# Nanobody design against an Isoptericola Hpt domain-containing protein

The target is an Hpt domain-containing protein from Isoptericola, and the sequence used may be just one domain of it. The site considered here spans two helical stretches and the loop between them.

Target sequence: MSSSADRDDDGLADAVAALATRARRRNRARVEQVVRLLGPAGEAVEDPEARDHARRLCHAVAGSAGTFGDDELAESARDLEGTLDESPAVDEVVAMVGRLRDAVPGDERPDPTILRES

Starting nanobody (VHH): EVQLVESGGGLVEAGGSLRLSCVASGLTDTIIAMAWFRQVPGQEREFVSHITNFNDKTYYADSVKGRFTISRDNAKNAMYLQMNELKPDDTAVYYCAAMVYFSLKYPRPESYEFWGQGTQVTVSS

Computed backbone of the complex, before any changes:
């Protein structure tokens, strides 16, 4: 009983760690896409289709990051998502994209077997 | 980071057609738009056509509308330019360009970070 429960707990912990690793790599890729879509000067926020795609990426990041304990990333993504719904000033978007990039976990041990989402 | 290779150029009589290809390699998942430019020696590069990857929206220079069609194939990391009803004025070196940061200034060469080496198109009378 104890040995079987310990084995089950170890397997579950390994599975959760693998899911978290994959989720973090996917979120890093999504944040990179947001940066590319909105541009270094933020001017692409005026394009409704680019803005909407960036907003959907932020929504996905916020949900996933919160699930795996990346709370600063989740908050930053949620804030940017809400701001993109409101036709924001370009300078505000640039600042929020900077905060979003800074909130991505930087030196997490990447899983080299996880392919980037395209 | 991104490499672009054009092909399909050549010599063609006026009224003829050519199809240019551009194959991307390297960090191709960073590309959010691609374009064709052309250049006659001694002149600045001229915008021809642009396609965005996330919504397939296309743009054309007025001089080629109705004759040229841009398209892409994500599975092959390739972009194409179908050129119909070619005129001697279409003679130029055609360049493939890639944008990794979206810009509303897409008609300008400065909006594209990566470029191919070009393929010559020559249209004879």
């Amino acid at each position: 009983m104890s040995s079987s429960a310990d084995r089950d707990d170890d397997g579950l912990a390994d599975a959760v760690a693998a899911l978290a690793t994959r989720a973090r790599r996917r979120n890093r890729a999504r944040v990179e896409q947001v940066v590319r879509l909105l541009g270094p000067a933020g001017e692409a926020v005026e394009d409704p289709e680019a803005r909407d795609h960036a907003r959907r990426l932020c929504h996905a990041v916020a949900g996933s990051a919160g699930t795996f304990g990346d709370d600063e990333l989740a908050e930053s993504a949620r804030d940017l998502e809400g701001t993109l719904d409101e036709s924001p000033a370009v300078d505000e978007v640039v600042a929020m994209v900077g905060r979003l990039r800074d909130a991505v976990p930087g030196d997490e041990r990447p899983d080299p077997t996880i392919l980037r989402e395209s | 980071e991104v490499q672009l290779v054009e092909s399909g150029g050549g010599l063609v009589e006026a009224g003829g057609s050519l199809r240019l290809s551009c194959v991307a390699s390297g960090l191709t998942d960073t590309i959010i738009a691609m374009a064709w430019f052309r250049q006659v020696p001694g002149q600045e590069r001229e915008f021809v056509s642009h396609i965005t990857n996330f919504n397939d929206k296309t743009y054309y220079a007025d001089s080629v509308k109705g004759r040229f069609t841009i398209s892409r194939d994500n599975a092959k990391n390739a972009m194409y330019l179908q050129m119909n009803e070619l005129k001697p004025d279409d003679t130029a070196v055609y360049y493939c360009a890639a944008m990794v940061y979206f810009s509303l200034k897409y008609p300008r060469p400065e909006s594209y970070e990566f470029w191919g080496q070009g393929t010559q198109v020559t249209v004879s009378s």

Numbering runs sequentially along each chain, without an antibody numbering scheme. All structures and outcomes here are model predictions, untested by experiment. The starting nanobody, which the model cannot place confidently on the target, is the first lead.

## 1. Valine 100 to threonine

Binder Val100 lies in CDR3 and has no reliable contacts to describe. Mutating it to threonine is worth a look, because it greatly improves predicted binding. Thr100 makes two hydrogen bonds to target Arg36, one involving backbone. Threonine keeps valine's branched shape but adds a hydroxyl, which probably helps anchor the loop. This design becomes the current lead.

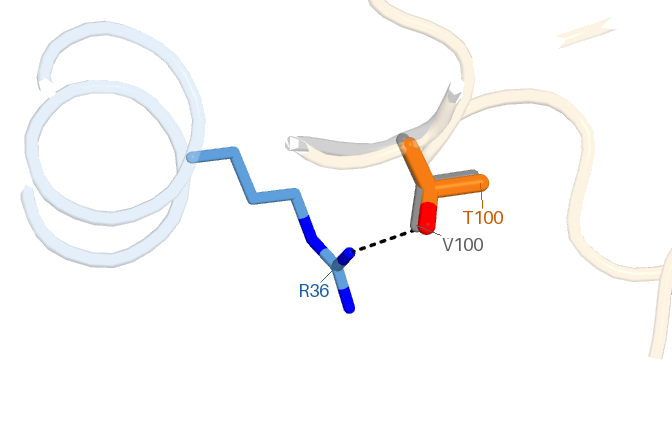
Valine 100 to threonine beside target Arg36, with the old side chain gray, the new one orange and target residues blue. Only one of the repeated predictions is pictured each time, with dashes for its possible hydrogen bonds; only those that persist from model to model count as bonds in the text.

## 2. Isoleucine 32 to glutamine

In CDR1, Ile32 rests against target Arg36 and Leu37. Per the model, glutamine here probably impairs recognition severely. No dependable pose remains, perhaps because this lead relies on the lost hydrophobic contact. The mutation is set aside.

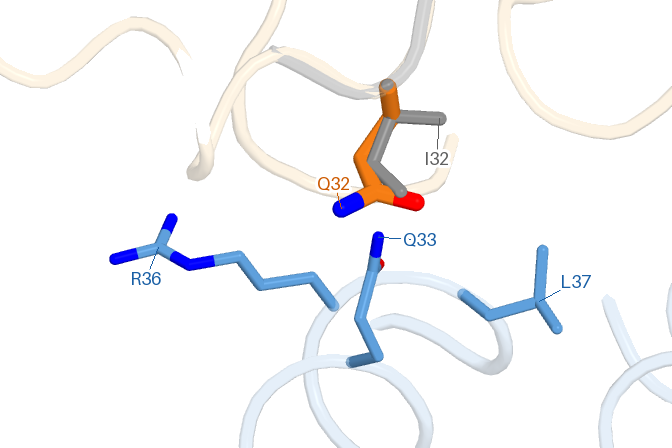
Isoleucine 32 to glutamine, overlaid on the earlier pose near target Gln33, Arg36 and Leu37.

## 3. Threonine 30 to serine and threonine 100 to glycine

Thr30 in CDR1 leans on target Arg36, while Thr100 hydrogen-bonds to it. The two mutations render the binder far less potent in prediction, with no settled placement. Both trim side chains around Arg36, and glycine may also loosen CDR3, but their effects cannot be separated. Both threonines stay.

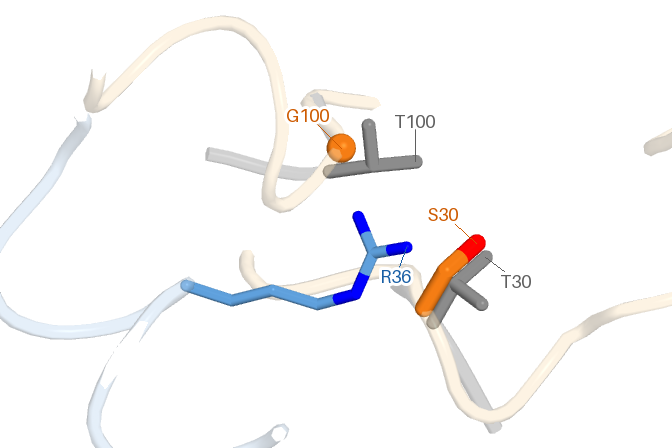
Threonine 30 to serine and threonine 100 to glycine, overlaid on the earlier pose around target Arg36.

## 4. Tyrosine 101 to tryptophan

Tyr101 in CDR3 lies against target Arg36 and Pro40. With tryptophan, the modelled interface is likely much worse than the current lead's. The binder has no clear pose, possibly because the larger ring fits poorly where the target's helix ends. Tyr101 stays.

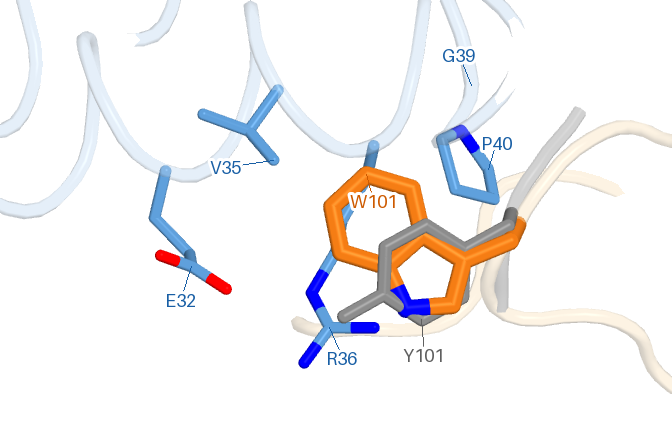
Tyrosine 101 to tryptophan, overlaid on the earlier pose near target Glu32, Val35, Arg36, Gly39 and Pro40.

## 5. Isoleucine 32 to glutamine and arginine 108 to aspartate

Ile32 contacts target Arg36 and Leu37, whereas Arg108 in CDR3 has no persistent partner on the target. Following both mutations, predicted binding is enhanced. Gln32 hydrogen-bonds to target Gln33 and still rests on Arg36. Binder Leu104 gains contact with target Ala44, and binder Phe102 loses contact with target Asp47.

Since glutamine alone fares badly in design 2, Asp108 makes the difference in this pairing, though it is not tried by itself. It has no steady target contact either, so its effect may come through loop conformation or charge. Both mutations enter the current lead.

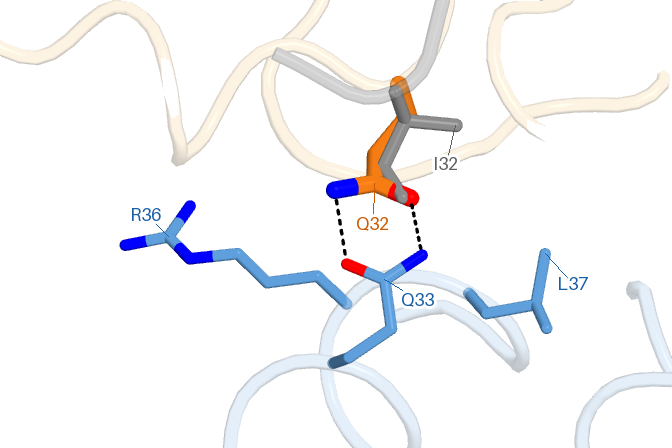
Isoleucine 32 to glutamine beside target Gln33, Arg36 and Leu37.

## 6. Proline 107 to arginine

Pro107 in CDR3 makes no lasting contact with the target. With arginine in place, binding is predicted to be far weaker than for the current lead, and the pose becomes uncertain. Contacts do not explain this, but proline may hold the loop in a useful shape. It is retained.

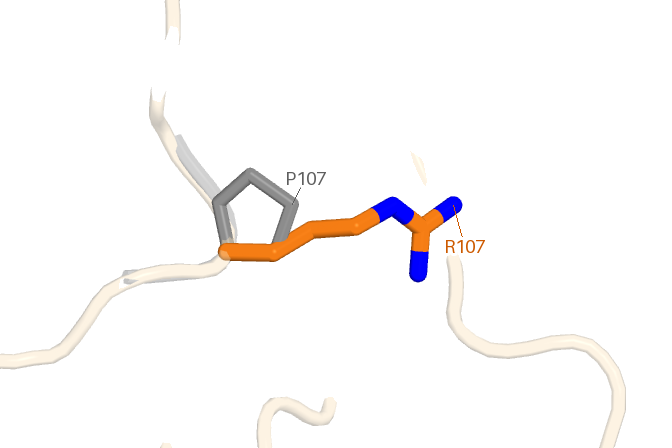
Proline 107 to arginine, overlaid on the earlier pose, with no target residue close enough to draw.

## 7. Proline 107 to arginine and serine 111 to valine

Neither Pro107 nor Ser111, also in CDR3, consistently touches the target. The pair merits attention because it sharply impairs predicted binding. Neither new residue finds a steady partner, and the pose shifts: binder Lys57 now lies against target Glu49, while Leu104 leaves target Ala44. Valine fails to make up for the loss of proline, which again suggests a role for loop shape. Neither mutation is kept.

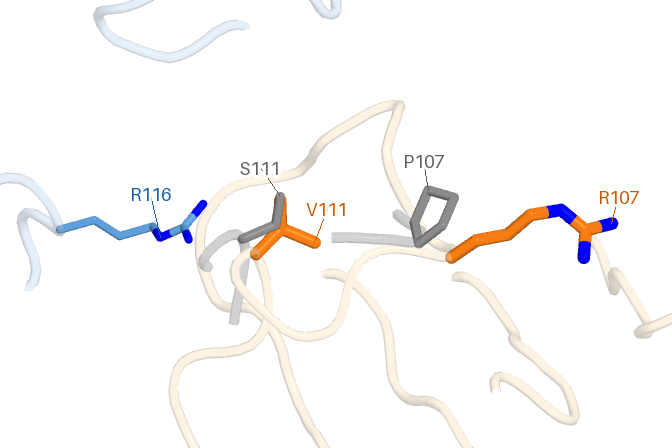
Proline 107 to arginine and serine 111 to valine, with target Arg116.

## 8. Phenylalanine 54 to leucine and leucine 104 to phenylalanine

Phe54 in CDR2 sits on target Leu37, Glu49, Ala50 and His53, and Leu104 in CDR3 meets target Ala44 and Asp47. Per the model, the two mutations probably do great harm to recognition. No reliable pose emerges. Either shrinking one side chain or enlarging the other could spoil the fit, and the lead is unchanged.

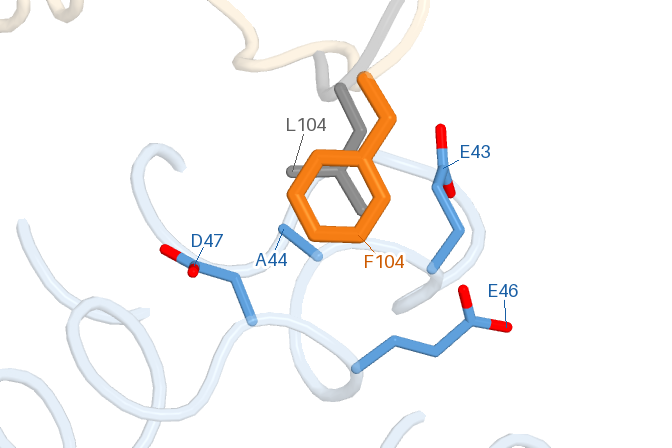
Leucine 104 to phenylalanine, overlaid on the earlier pose near target Glu43, Ala44, Glu46 and Asp47.

## 9. Phenylalanine 54 to tyrosine

Phe54 covers the patch formed by target Leu37, Glu49, Ala50 and His53. Tyrosine is predicted to render the binder less potent. Tyr54 keeps those contacts and even adds a hydrogen bond to target Asp47. That bond may not repay the cost of taking the hydroxyl and carboxylate out of water. Phe54 stays.

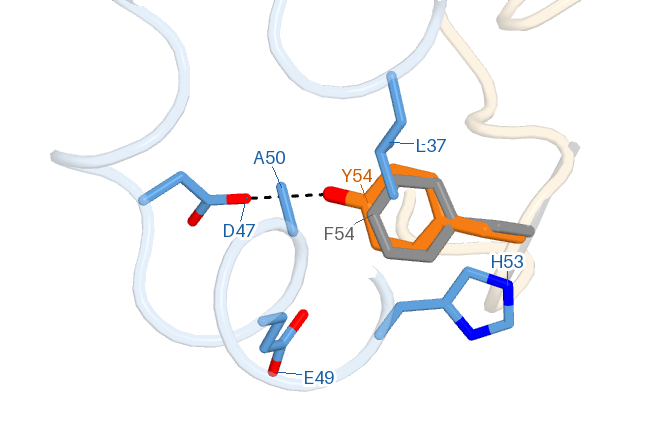
Phenylalanine 54 to tyrosine among target Leu37, Asp47, Glu49, Ala50 and His53.

## 10. Phenylalanine 102 to leucine

Phe102 in CDR3 forms a backbone-to-backbone hydrogen bond with target Arg36 and contacts Leu37, Ala44 and Ala50. With leucine, the modelled interface is likely better than the current lead's. Leu102 keeps all of these except Ala50. Binder Ser103 gains a hydrogen bond to target Glu43, while binder Lys57 loses its salt bridge to target Glu49. The smaller hydrophobic side chain may let CDR3 settle more comfortably against the target's loop. This becomes the current lead.

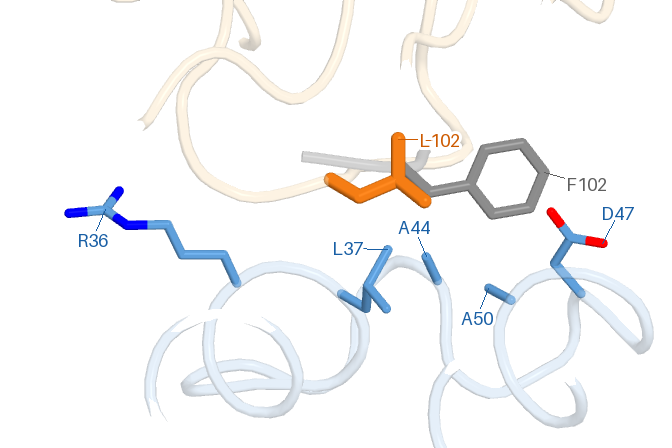
Phenylalanine 102 to leucine among target Arg36, Leu37, Ala44, Asp47 and Ala50.

## 11. Glutamine 32 to tryptophan

Gln32 hydrogen-bonds to target Gln33 and rests on Arg36. Following mutation to tryptophan, predicted binding is greatly reduced. The model cannot place the binder with confidence. Both isoleucine and glutamine can be accommodated here, so bulk is a plausible cause. Gln32 stays.

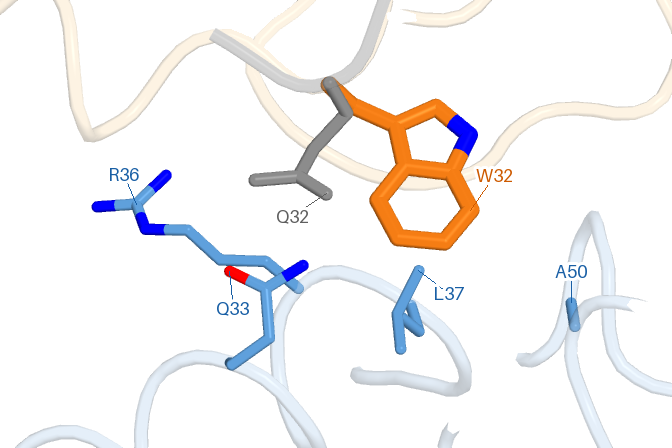
Glutamine 32 to tryptophan, overlaid on the earlier pose near target Gln33, Arg36, Leu37 and Ala50.

## 12. Aspartate 29 to glycine and tyrosine 101 to alanine

Asp29 in CDR1 has no regular target partner, while Tyr101 now spans target Val35, Arg36, Gly39 and Pro40. With both mutations in place, expected binding is far weaker than for the current lead, and no firm pose is found. Losing the ring's broad contact is a likely cause, though glycine could also unsettle CDR1. Neither is adopted.

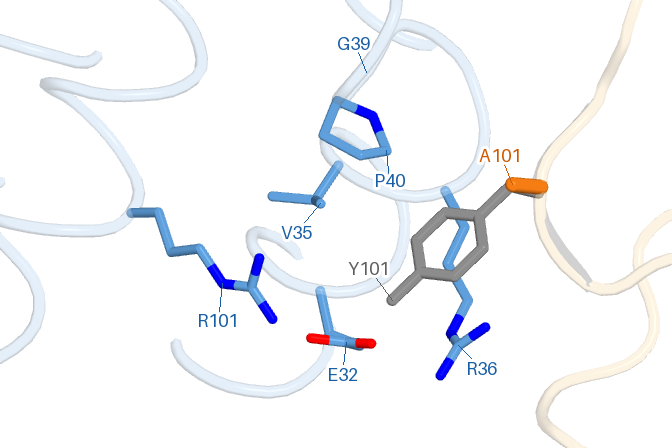
Tyrosine 101 to alanine, overlaid on the earlier pose near target Glu32, Val35, Arg36, Gly39, Pro40 and Arg101.

## 13. Leucine 102 to serine

Leu102 bonds through its backbone to target Arg36 and nestles against Leu37 and Ala44. Serine is instructive because it badly impairs predicted binding, leaving no dependable pose. It could still make the backbone bond, so the position appears to need hydrophobic bulk as well. Leu102 stays.

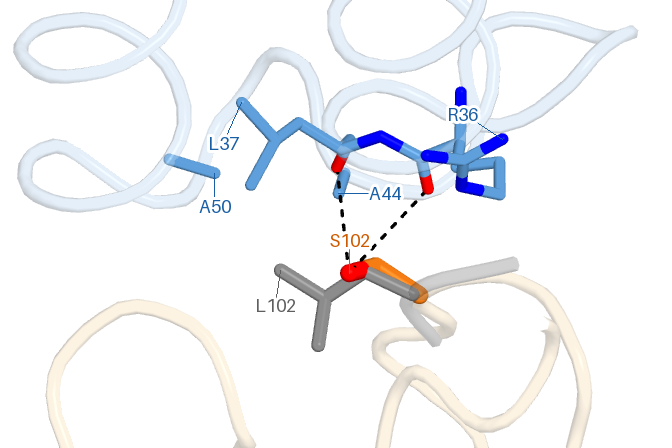
Leucine 102 to serine, overlaid on the earlier pose near target Arg36, Leu37, Ala44 and Ala50.

## 14. Leucine 104 to phenylalanine

Leu104 lies against target Ala44 and Asp47. Per the model, phenylalanine alone probably impairs recognition severely. The pose is again unresolved, perhaps because a rigid ring crowds the target's loop. This mutation might therefore be enough to explain design 8, leaving the effect of Leu54 unknown. Leu104 stays.

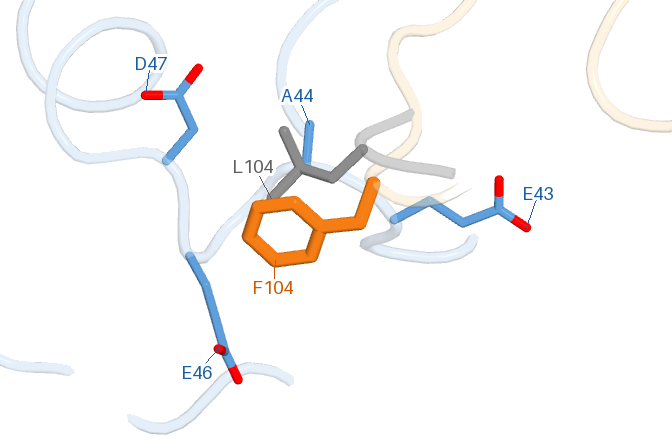
Leucine 104 to phenylalanine, overlaid on the earlier pose beside target Glu43, Ala44, Glu46 and Asp47.

## 15. Serine 103 to histidine

Ser103 in CDR3 touches and hydrogen-bonds to target Glu43. Histidine renders the binder much less potent in prediction, with no convincing placement. Although histidine can also donate a hydrogen bond, its ring may be too large for such a close approach. Ser103 stays.

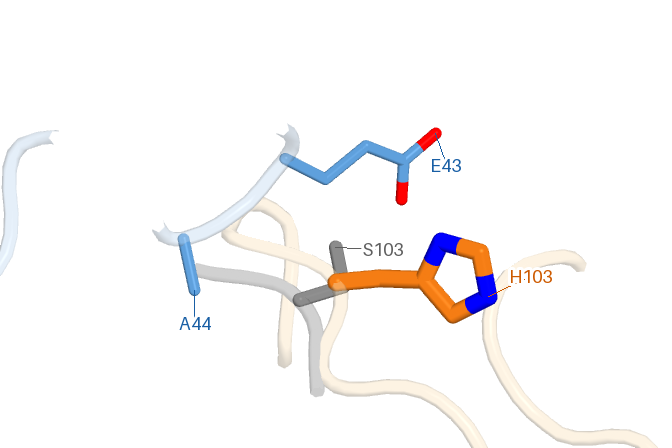
Serine 103 to histidine, overlaid on the earlier pose near target Glu43 and Ala44.

## 16. Phenylalanine 54 to tyrosine and leucine 102 to tyrosine

Phe54 sits on target Leu37, Glu49, Ala50 and His53, while Leu102 engages target Arg36, Leu37 and Ala44. With two tyrosines, the modelled interface is likely worse than the current lead's. Both keep the existing contacts, Tyr54 adds its bond to target Asp47, and binder Lys57 regains contact and a salt bridge with target Glu49. As in design 9, extra polar bonds bring no net gain, although Tyr102's own share is unclear. Neither mutation is kept.

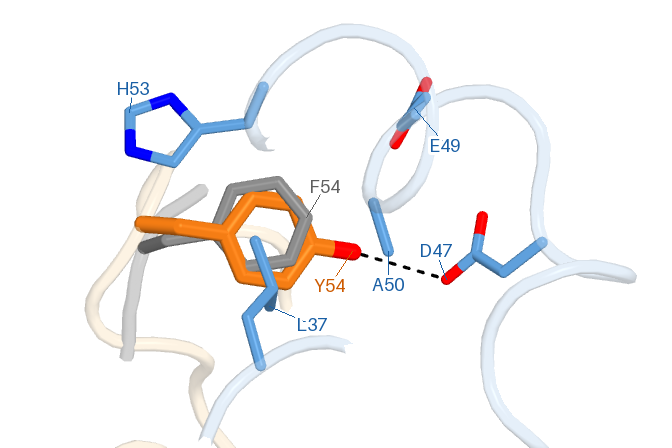
Phenylalanine 54 to tyrosine beside target Leu37, Asp47, Glu49, Ala50 and His53.

## The resulting nanobody

Design 10 is the best overall, carrying Gln32, Thr100, Leu102 and Asp108. Its modelled interface is confident, and its predicted binding is far better than the starting nanobody's.

Final sequence: EVQLVESGGGLVEAGGSLRLSCVASGLTDTIQAMAWFRQVPGQEREFVSHITNFNDKTYYADSVKGRFTISRDNAKNAMYLQMNELKPDDTAVYYCAAMTYLSLKYPDPESYEFWGQGTQVTVSS

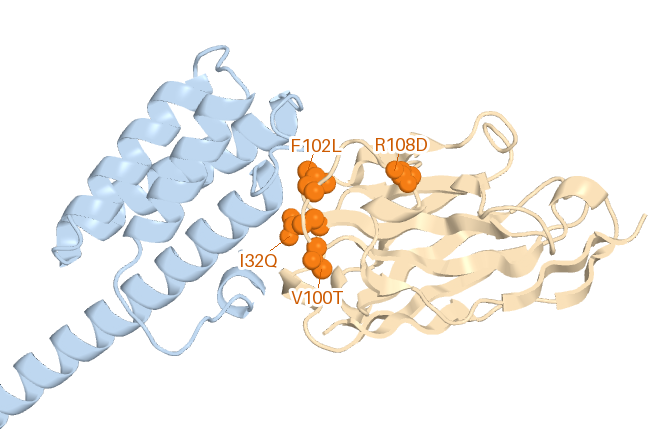
The final complex, with the target pale blue, the binder pale orange and side chains that differ from the start as orange spheres.

## What this target wants

The predictions favor a binder organized around target Arg36, which meets binder Thr30, Gln32, Thr100, Tyr101 and Leu102. CDR3 carries much of the interface. It does best with threonine's hydroxyl at 100, tyrosine at 101 beside target Pro40, leucine at 102 against Leu37 and Ala44, a small hydrogen-bond donor at 103 for Glu43, and leucine at 104.

In CDR2, the model prefers phenylalanine to tyrosine at 54, over target Leu37, Ala50 and His53, while neighboring Asn55 hydrogen-bonds to target Glu49. In CDR1, Gln32 reaches target Gln33 but is favored only alongside Asp108. Pro107 is also worth keeping despite its lack of steady contact.

The predictions argue against tryptophan at 32 or 101, histidine at 103, phenylalanine at 104, serine at 102 and arginine at 107. They also caution against counting an added hydrogen bond or salt bridge as progress, since a close fit appears to matter more at this site.